Target, the general stress protein CsbD from Chitinophagaceae (possibly a single domain): MKKDLWKLDIEQLQTLYRDENKELENRLLSGSSWEDVSDLRHQIGELSTVIYKKLNASHFDHPAEKSRRNE

Starting antibody Fv, heavy and light chains: VH: QVQLVESGGGVVQPGRSLRLSCAASGFTFSDYAMHWVRQAPGKGLEWVAVMMGIGGFSDYVDSVKGRFTISRDNSKNTLYLQMNRLRAEDTAVYYCARNSQSGYDYDDEGGYYSIDVWGQGTTVTVSS VL: DIQMTQSPSSLSASVGDRVTITCRASQGINGELGWYQQKPGKAPKRLIYAADNLASGVPSRFSGSGSGTEFTLTISSVQPEDFVTYYCLQTYALPFTFGGGTKVEIK

Computed backbone of the complex, before any changes:
């Protein structure tokens, strides 16, 4: 299913980030390999990227839907 | 003049800890995300971690998660990297780096997606 | 993670030559790519940001181009001080990732 993390507010995003990192930690402590958790690691990476970009921008809007600068 | 000065490097045995500091001057420190980037001897550059100016968000490269903690004290214009359970592969020069707020964006300001200022680096050697 | 494949890993050139260095991203990065120069024993210095914008104070012989997954740094007429190492950096997604570097050597 599509996830549109850009529509979430910063508080929702940071809550998800903390929760998914906790899940990652729990799986690794329970003996999962890095390969076993690859989907979770990818999801965390997407969350961290959206959080970074929202906090770093002067506006909390989604970057342009179309290529203004980023063709 | 924008300046970043790292300190706290040294030679330590595996399993030990070090804390790096980065003193910032010449800009409003709390407005900028800050990074740590490292370079092993004779090797390329590796991004290590980011800390946002406000909001408490941080993230790390997988190889250091759970061992390293990035933090900042905006009242002291200082960025930190606490490095625990050090391994031989953590041996590197560690650079403090500033995230850009320059360039093009949709409101006449862009370039929040760049590292623009680097410190001189501090060396961490982990050996038995 | 986005992998950045930088090529060549090294090259030899004479003063005055045109030098071209490439980076290929494992996925589209929306032009969020920088080029950095590193002299031995020194911190990296930004040359290019957002794929094709020259950083302040950088000589005009440096230029960047590319979009999607393929990006180039060009030095139109290499000078003696340019025989150093170059890196690309994608800043589209965390973790940020560098290319493996290109050492430009005098022939």
């Amino acid at each position: 299913m599509k996830k549109d993390l850009w529509k979430l507010d910063i508080e929702q995003l940071q809550t998800l980030y903390r929760d998914e990192n906790k899940e990652l930690e729990n799986r690794l402590l329970s003996g999962s390999s890095w390969e076993d958790v690859s989907d979770l690691r990818h999801q965390i990476g997407e969350l961290s990227t959206v959080i970074y970009k929202k906090l770093n921008a002067s506006h909390f809007d989604h970057p342009a839907e179309k290529s203004r600068r980023n063709e | 003049q924008v300046q970043l000065v790292e300190s706290g490097g040294g030679v330590v045995q595996p399993g030990r800890s070090l804390r790096l500091s980065c003193a910032a001057s010449g800009f409003t420190f709390s407005d900028y995300a800050m990074h740590w980037v490292r370079q092993a001897p004779g090797k390329g550059l590796e991004w290590v971690a980011v800390m946002m100016g406000i909001g408490g968000f941080s993230d790390y490269v997988d190889s250091v998660k759970g061992r390293f903690t990035i933090s900042r004290d905006n009242s002291k214009n200082t960025l930190y990297l606490q490095m625990n359970r050090l391994r031989a592969e953590d041996t590197a020069v560690y650079y403090c780096a500033r995230n850009s707020q320059s360039g093009y964006d949709y409101d006449d300001e862009g370039g929040y997606y760049s590292i623009d200022v680097w410190g001189q680096g501090t060396t961490v050697t982990v050996s038995s | 993670d986005i992998q950045m494949t930088q090529s060549p890993s090294s090259l030899s050139a004479s003063v005055g030559d045109r030098v071209t260095i490439t980076c290929r991203a494992s996925q589209g990065i929306n032009g969020e790519l920088g080029w950095y120069q590193q002299k031995p024993g020194k911190a990296p210095k930004r040359l290019i940001y957002a794929a094709d914008n020259l950083a302040s104070g950088v000589p005009s012989r440096f230029s960047g181009s590319g979009s999607g997954t393929e990006f180039t740094l060009t030095i139109s007429s290499v000078q003696p001080e340019d025989f150093v190492t170059y890196y690309c950096l994608q800043t589209y997604a965390l973790p940020f990732t560098f290319g493996g570097g290109t050492k430009v050597e005098i022939k």

The site is mostly helical. Heavy-chain CDR-H2 covers target Tyr17, Ser48, Ile51, Tyr52 and Leu55, while light-chain CDR-L3 meets target Ser48, Thr49, Tyr52 and Lys53. Numbering runs sequentially along each chain, without an antibody scheme. All structures are computed, so every effect on binding is a prediction rather than a measurement.

The first candidate is light-chain N30Y, at a CDR-L1 asparagine with no lasting target contact. Predicted affinity is lower than at the start. The variant cannot be placed reliably, leaving the cause unknown, and the starting design stays.

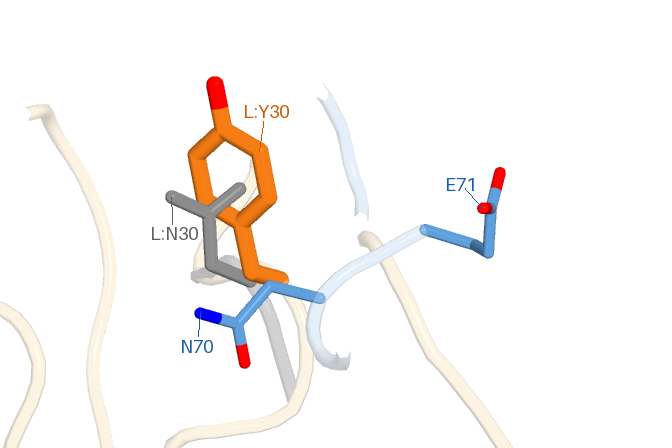
Light-chain N30Y on the earlier pose near target Asn70 and Glu71, with the old side chain gray, the new one orange and target residues blue. Each close-up shows one of several predicted models, with close polar atoms joined by dashes; the discussion ignores those that don't recur across predictions.

Heavy-chain I54R in CDR-H2 is paired with light-chain A50E in CDR-L2. Neither old residue touches the target consistently. The pair gives a predicted gain and is carried forward as the best design so far. Neither new charge finds a steady partner, so the contacts do not explain the gain.

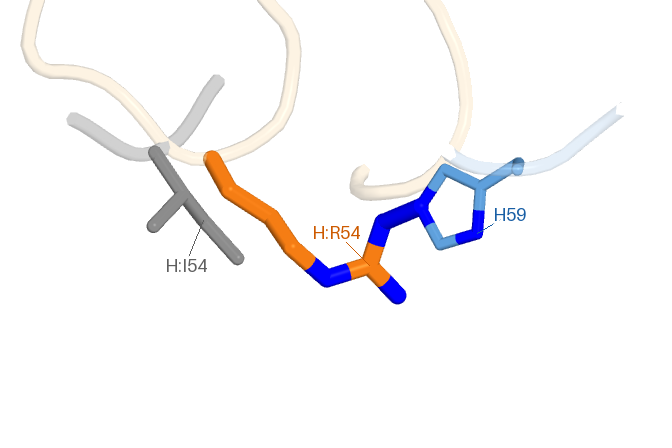
Heavy-chain I54R near target His59.

The next candidate combines heavy-chain G56I and S58D with light-chain L94F. The glycine and serine graze target Gln14 and Tyr17, respectively; the leucine rests against target Ser48 and Tyr52, its backbone hydrogen-bonding to Thr49. Predicted binding is far weaker, and the set is dropped. No dependable pose emerges. Added bulk may crowd the helices, but no single mutation can be blamed.

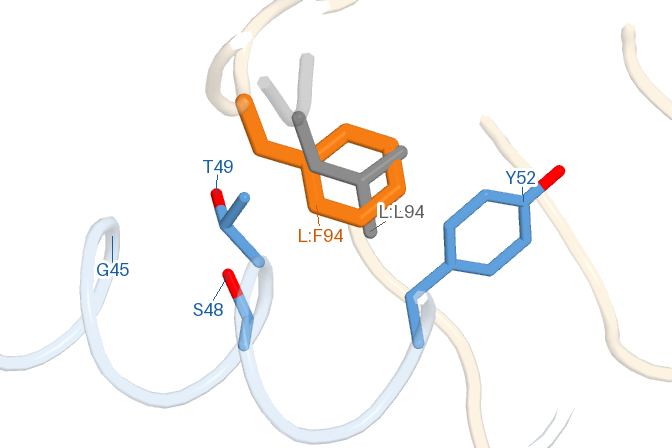
Light-chain L94F with target Gly45, Ser48, Thr49 and Tyr52.

Heavy-chain N99F replaces a CDR-H3 asparagine that lies against target Tyr52 and hydrogen-bonds to it and to Asn56. Predicted affinity falls, so the asparagine stays. Phenylalanine only brushes target Tyr52, which heavy-chain His35 now engages in a shifted pose. The ring cannot supply the amide's hydrogen bonds, a likely part of the cost.

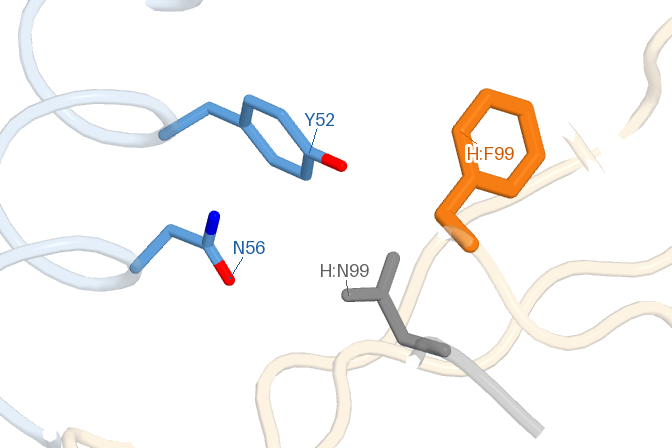
Heavy-chain N99F with target Tyr52 and Asn56.

Heavy-chain D59Q alters a CDR-H2 aspartate that hydrogen-bonds to target Tyr17 and Ser48. It comes out behind in the prediction and is set aside. Glutamine keeps both bonds and leans on target Ser48, but the pose moves. A short, charged carboxylate may suit these hydroxyls better than a longer, neutral amide.

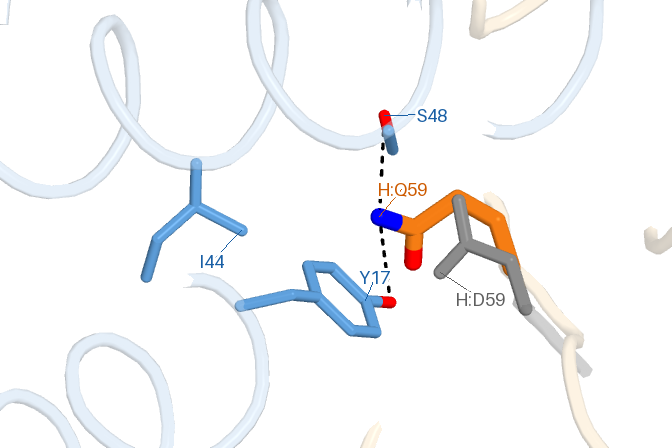
Heavy-chain D59Q with target Tyr17, Ile44 and Ser48.

Heavy-chain F57E and Y104Q come with light-chain F96V. Heavy-chain Phe57 nestles among target Tyr17, Ser48, Ile51, Tyr52 and Leu55; heavy-chain Tyr104 meets target Asp61 and Arg69; light-chain Phe96 touches target Tyr52. The predicted loss is large, and none is kept. The pose is uncertain. A charge in a largely hydrophobic patch is a plausible cause, though three aromatic rings disappear together.

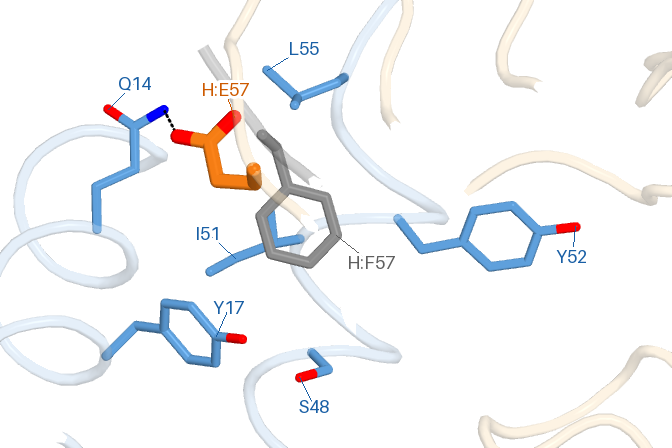
Heavy-chain F57E with target Tyr17, Ile51, Tyr52 and Leu55.

Heavy-chain S100H changes a CDR-H3 serine that just reaches target Asn56. Predicted affinity is about level, and the serine remains. Histidine makes the same marginal contact, suggesting that this position contributes little.

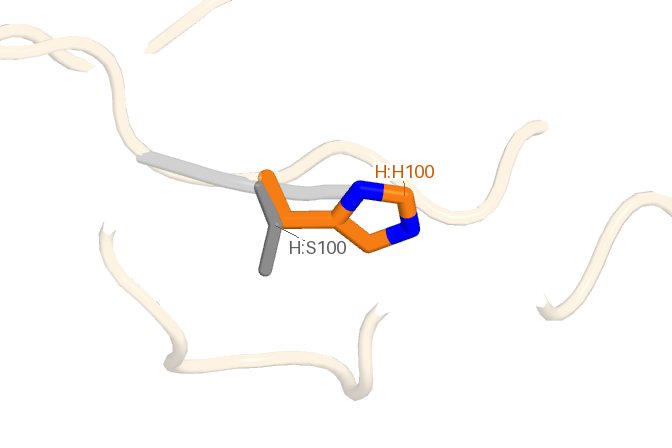
Heavy-chain S100H, with the old binder laid onto the new pose.

Heavy-chain D31S, S102Y and Y113E are tried together. The aspartate and serine skim target His59 and Lys66, respectively. The tyrosine, in CDR-H3, lies against target Tyr52, Lys53 and Asn56 and hydrogen-bonds to the Lys53 backbone. Predicted binding is essentially unchanged, so the best design so far stands. In a shifted pose, heavy-chain Ser31 and Tyr102 lack steady contacts, while the glutamate touches and hydrogen-bonds to target Tyr52 and forms a salt bridge with Lys53. These polar contacts may offset the lost ring.

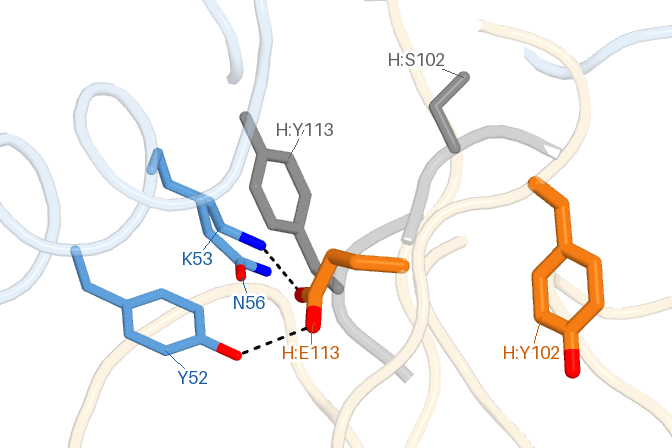
Heavy-chain Y113E and S102Y with target Tyr52, Lys53 and Asn56, the old binder laid onto the new pose.

Heavy-chain N99E revisits the asparagine bonded to target Tyr52 and Asn56. Predicted binding is weaker, and the mutation is discarded. Glutamate keeps the same contacts, so they offer no explanation. Its extra length, or the cost of partly burying a charge, may matter; both replacements fit a preference for a small, neutral, polar residue.

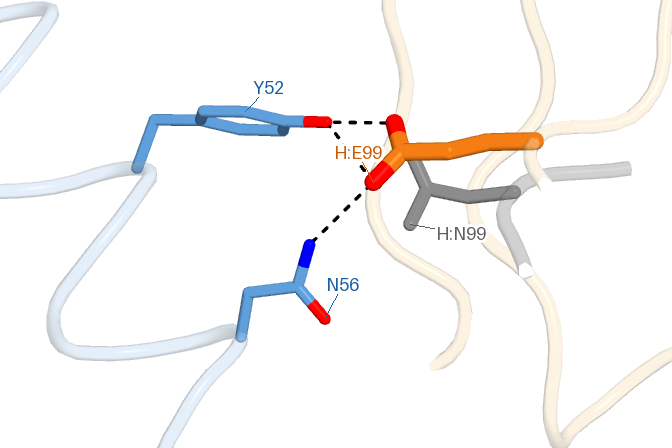
Heavy-chain N99E with target Tyr52 and Asn56.

Heavy-chain A33V and Y112S change a CDR-H1 alanine that grazes target Asn56 and a CDR-H3 tyrosine without a regular partner. The result is a predicted loss, and both revert. Valine lightly touches target Tyr52 and Asn56, serine finds no partner, and heavy-chain Met52 loses target Asn56 as the pose moves. Either mutation might disturb how the loops sit.

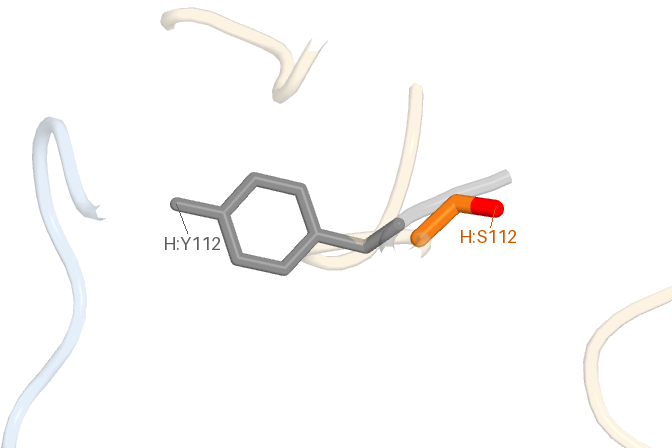
Heavy-chain Y112S, with the old binder laid onto the new pose.

Heavy-chain G103D adds a side chain at a CDR-H3 position with no persistent target contact. Predicted affinity falls, and glycine is retained. Aspartate gains no contact, yet the pose changes, so the loop may need glycine's flexibility.

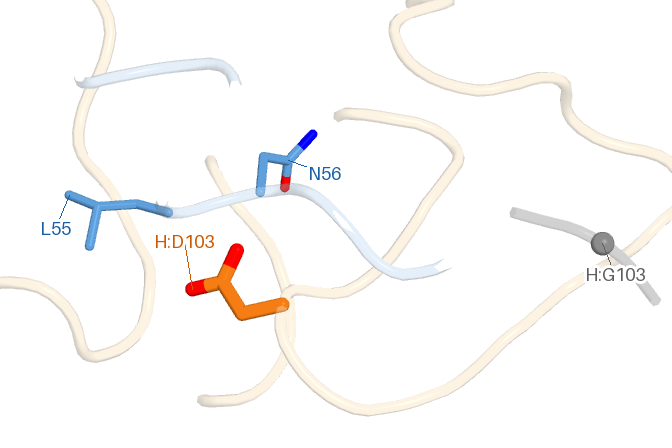
Heavy-chain G103D near target Leu55 and Asn56, the old binder laid onto the new pose.

Light-chain F96W enlarges the CDR-L3 ring that rests on target Tyr52. Predicted affinity rises, making this the best design so far. Tryptophan keeps that contact, while in the adjusted pose heavy-chain Phe57 leaves target Tyr52 and heavy-chain Tyr113 leaves target Asn56. The broader indole may cover the target tyrosine well enough to outweigh those losses.

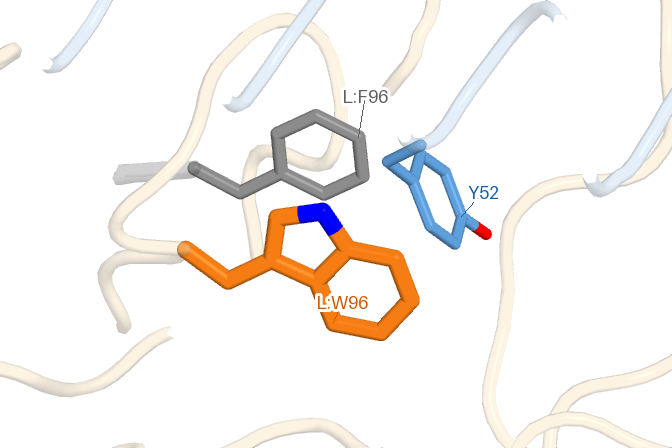
Light-chain F96W with target Tyr52.

Heavy-chain D31S and G53Y, at positions currently without stable contacts, accompany light-chain L94N, whose leucine touches target Ser48 and Tyr52 and bonds to Thr49 through its backbone. The candidate comes out ahead in the prediction, and all three mutations are carried forward. Light-chain Asn94 keeps the backbone bond, sits against target Ser48 and Thr49, and hydrogen-bonds to both side chain and backbone of Ser48. Heavy-chain Tyr53 bonds to the target Leu55 backbone. With the pose shifted, heavy-chain Arg54 now bonds to the backbone of target Lys54 and Leu55, although heavy-chain Asn99 loses its bond to target Asn56. The added hydrogen bonding probably helps, but the credit cannot be divided.

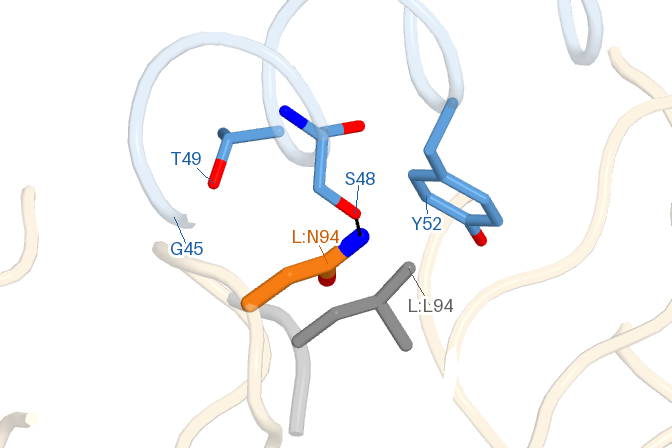
Light-chain L94N with target Gly45, Ser48, Thr49 and Tyr52.

Heavy-chain F57L, Y104F and Y106R follow. The phenylalanine contacts target Gln14, Tyr17, Ser48, Ile51 and Leu55; heavy-chain Tyr104 rests on target His59; heavy-chain Tyr106 has no steady partner. Predicted affinity is much lower, and the set is dropped. The complex cannot be modelled with confidence. Leucine may fill the patch less well than a flat ring, though the other mutations could contribute.

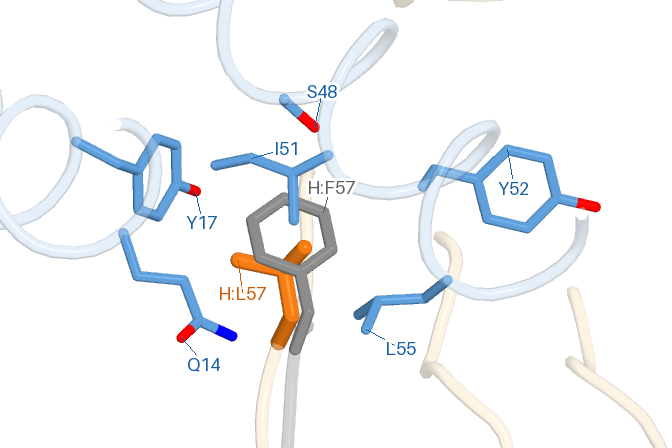
Heavy-chain F57L with target Gln14, Tyr17, Ile51 and Leu55.

Heavy-chain R54K is combined with heavy-chain D105Y. The arginine bonds to the backbone of target Lys54 and Leu55 and lies along target Leu55 and Ser58; the aspartate makes no lasting contact. Predicted affinity falls sharply, and neither is adopted. Lysine keeps only the packing against target Leu55, the new tyrosine stays unengaged, and contacts around target Tyr52 rearrange. Losing the hydrogen bonds of arginine's forked tip is a likely cause, although it is not isolated.

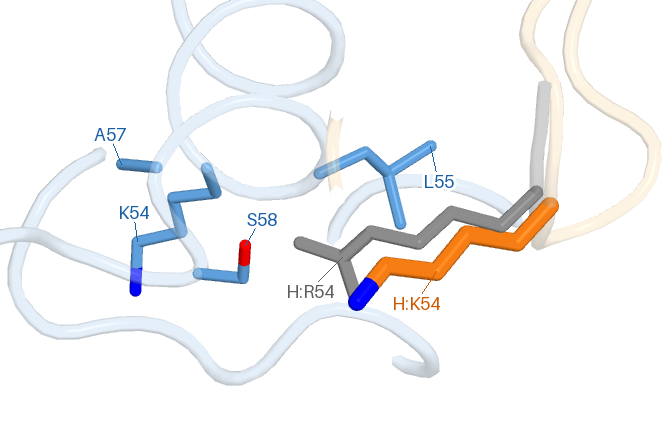
Heavy-chain R54K with target Lys54, Leu55, Ala57 and Ser58.

Heavy-chain Y113F removes the hydroxyl from a ring lying against target Tyr52 and Lys53. Predicted binding is weaker, so tyrosine stays. Phenylalanine touches the same residues in a shifted pose, leaving the loss unexplained by contacts. Since the candidate with glutamate here holds level, a polar tip may be useful.

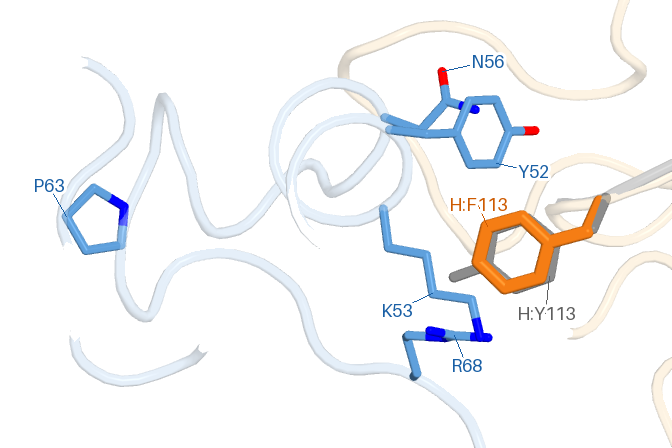
Heavy-chain Y113F with target Tyr52, Lys53 and Asn56.

The best design overall carries heavy-chain G53Y and I54R with light-chain A50E, L94N and F96W. Its predicted binding is far stronger than the starting design's, and its interface is modelled with confidence.

Final sequence: VH: QVQLVESGGGVVQPGRSLRLSCAASGFTFSSYAMHWVRQAPGKGLEWVAVMMYRGGFSDYVDSVKGRFTISRDNSKNTLYLQMNRLRAEDTAVYYCARNSQSGYDYDDEGGYYSIDVWGQGTTVTVSS VL: DIQMTQSPSSLSASVGDRVTITCRASQGINGELGWYQQKPGKAPKRLIYEADNLASGVPSRFSGSGSGTEFTLTISSVQPEDFVTYYCLQTYANPWTFGGGTKVEIK

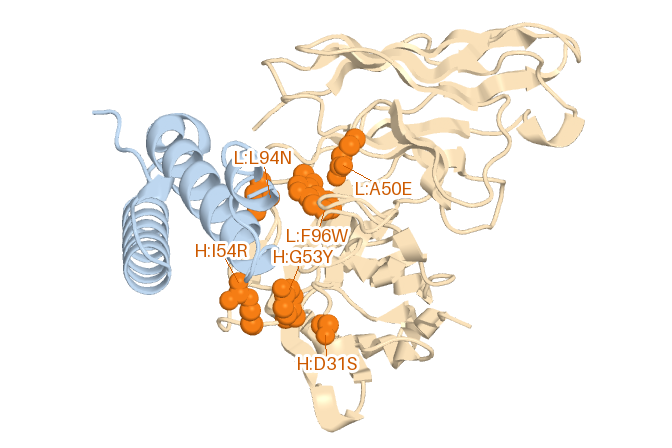
The final complex, target pale blue and binder pale orange, with side chains that differ from the start as orange spheres.

Against this target, the predictions favor aromatic packing surrounded by well-fitted hydrogen bonds. Target Tyr52 is best served by a large ring at light-chain Trp96, a small neutral amide at heavy-chain Asn99 and a polar-tipped side chain such as heavy-chain Tyr113. Target Tyr17 and Ser48 suit the short carboxylate of heavy-chain Asp59. On the less direct evidence of combined mutations, the predictions also favor heavy-chain Phe57 against target Tyr17, Ile51 and Leu55, light-chain Asn94 at target Ser48, and heavy-chain Tyr53 and Arg54 bonding to the target backbone at the helix end. Salt bridges from heavy-chain Asp62 to target Arg41 and from light-chain Glu32 to target Lys53 flank this core, though neither is tested.

The predictions disfavor larger residues at heavy-chain Asn99, an aspartate in place of heavy-chain Gly103, and combinations that remove heavy-chain Phe57 or Arg54 or add bulk at heavy-chain position 56 and light-chain position 94. Even a conservative mutation that keeps its contacts can lower predicted affinity.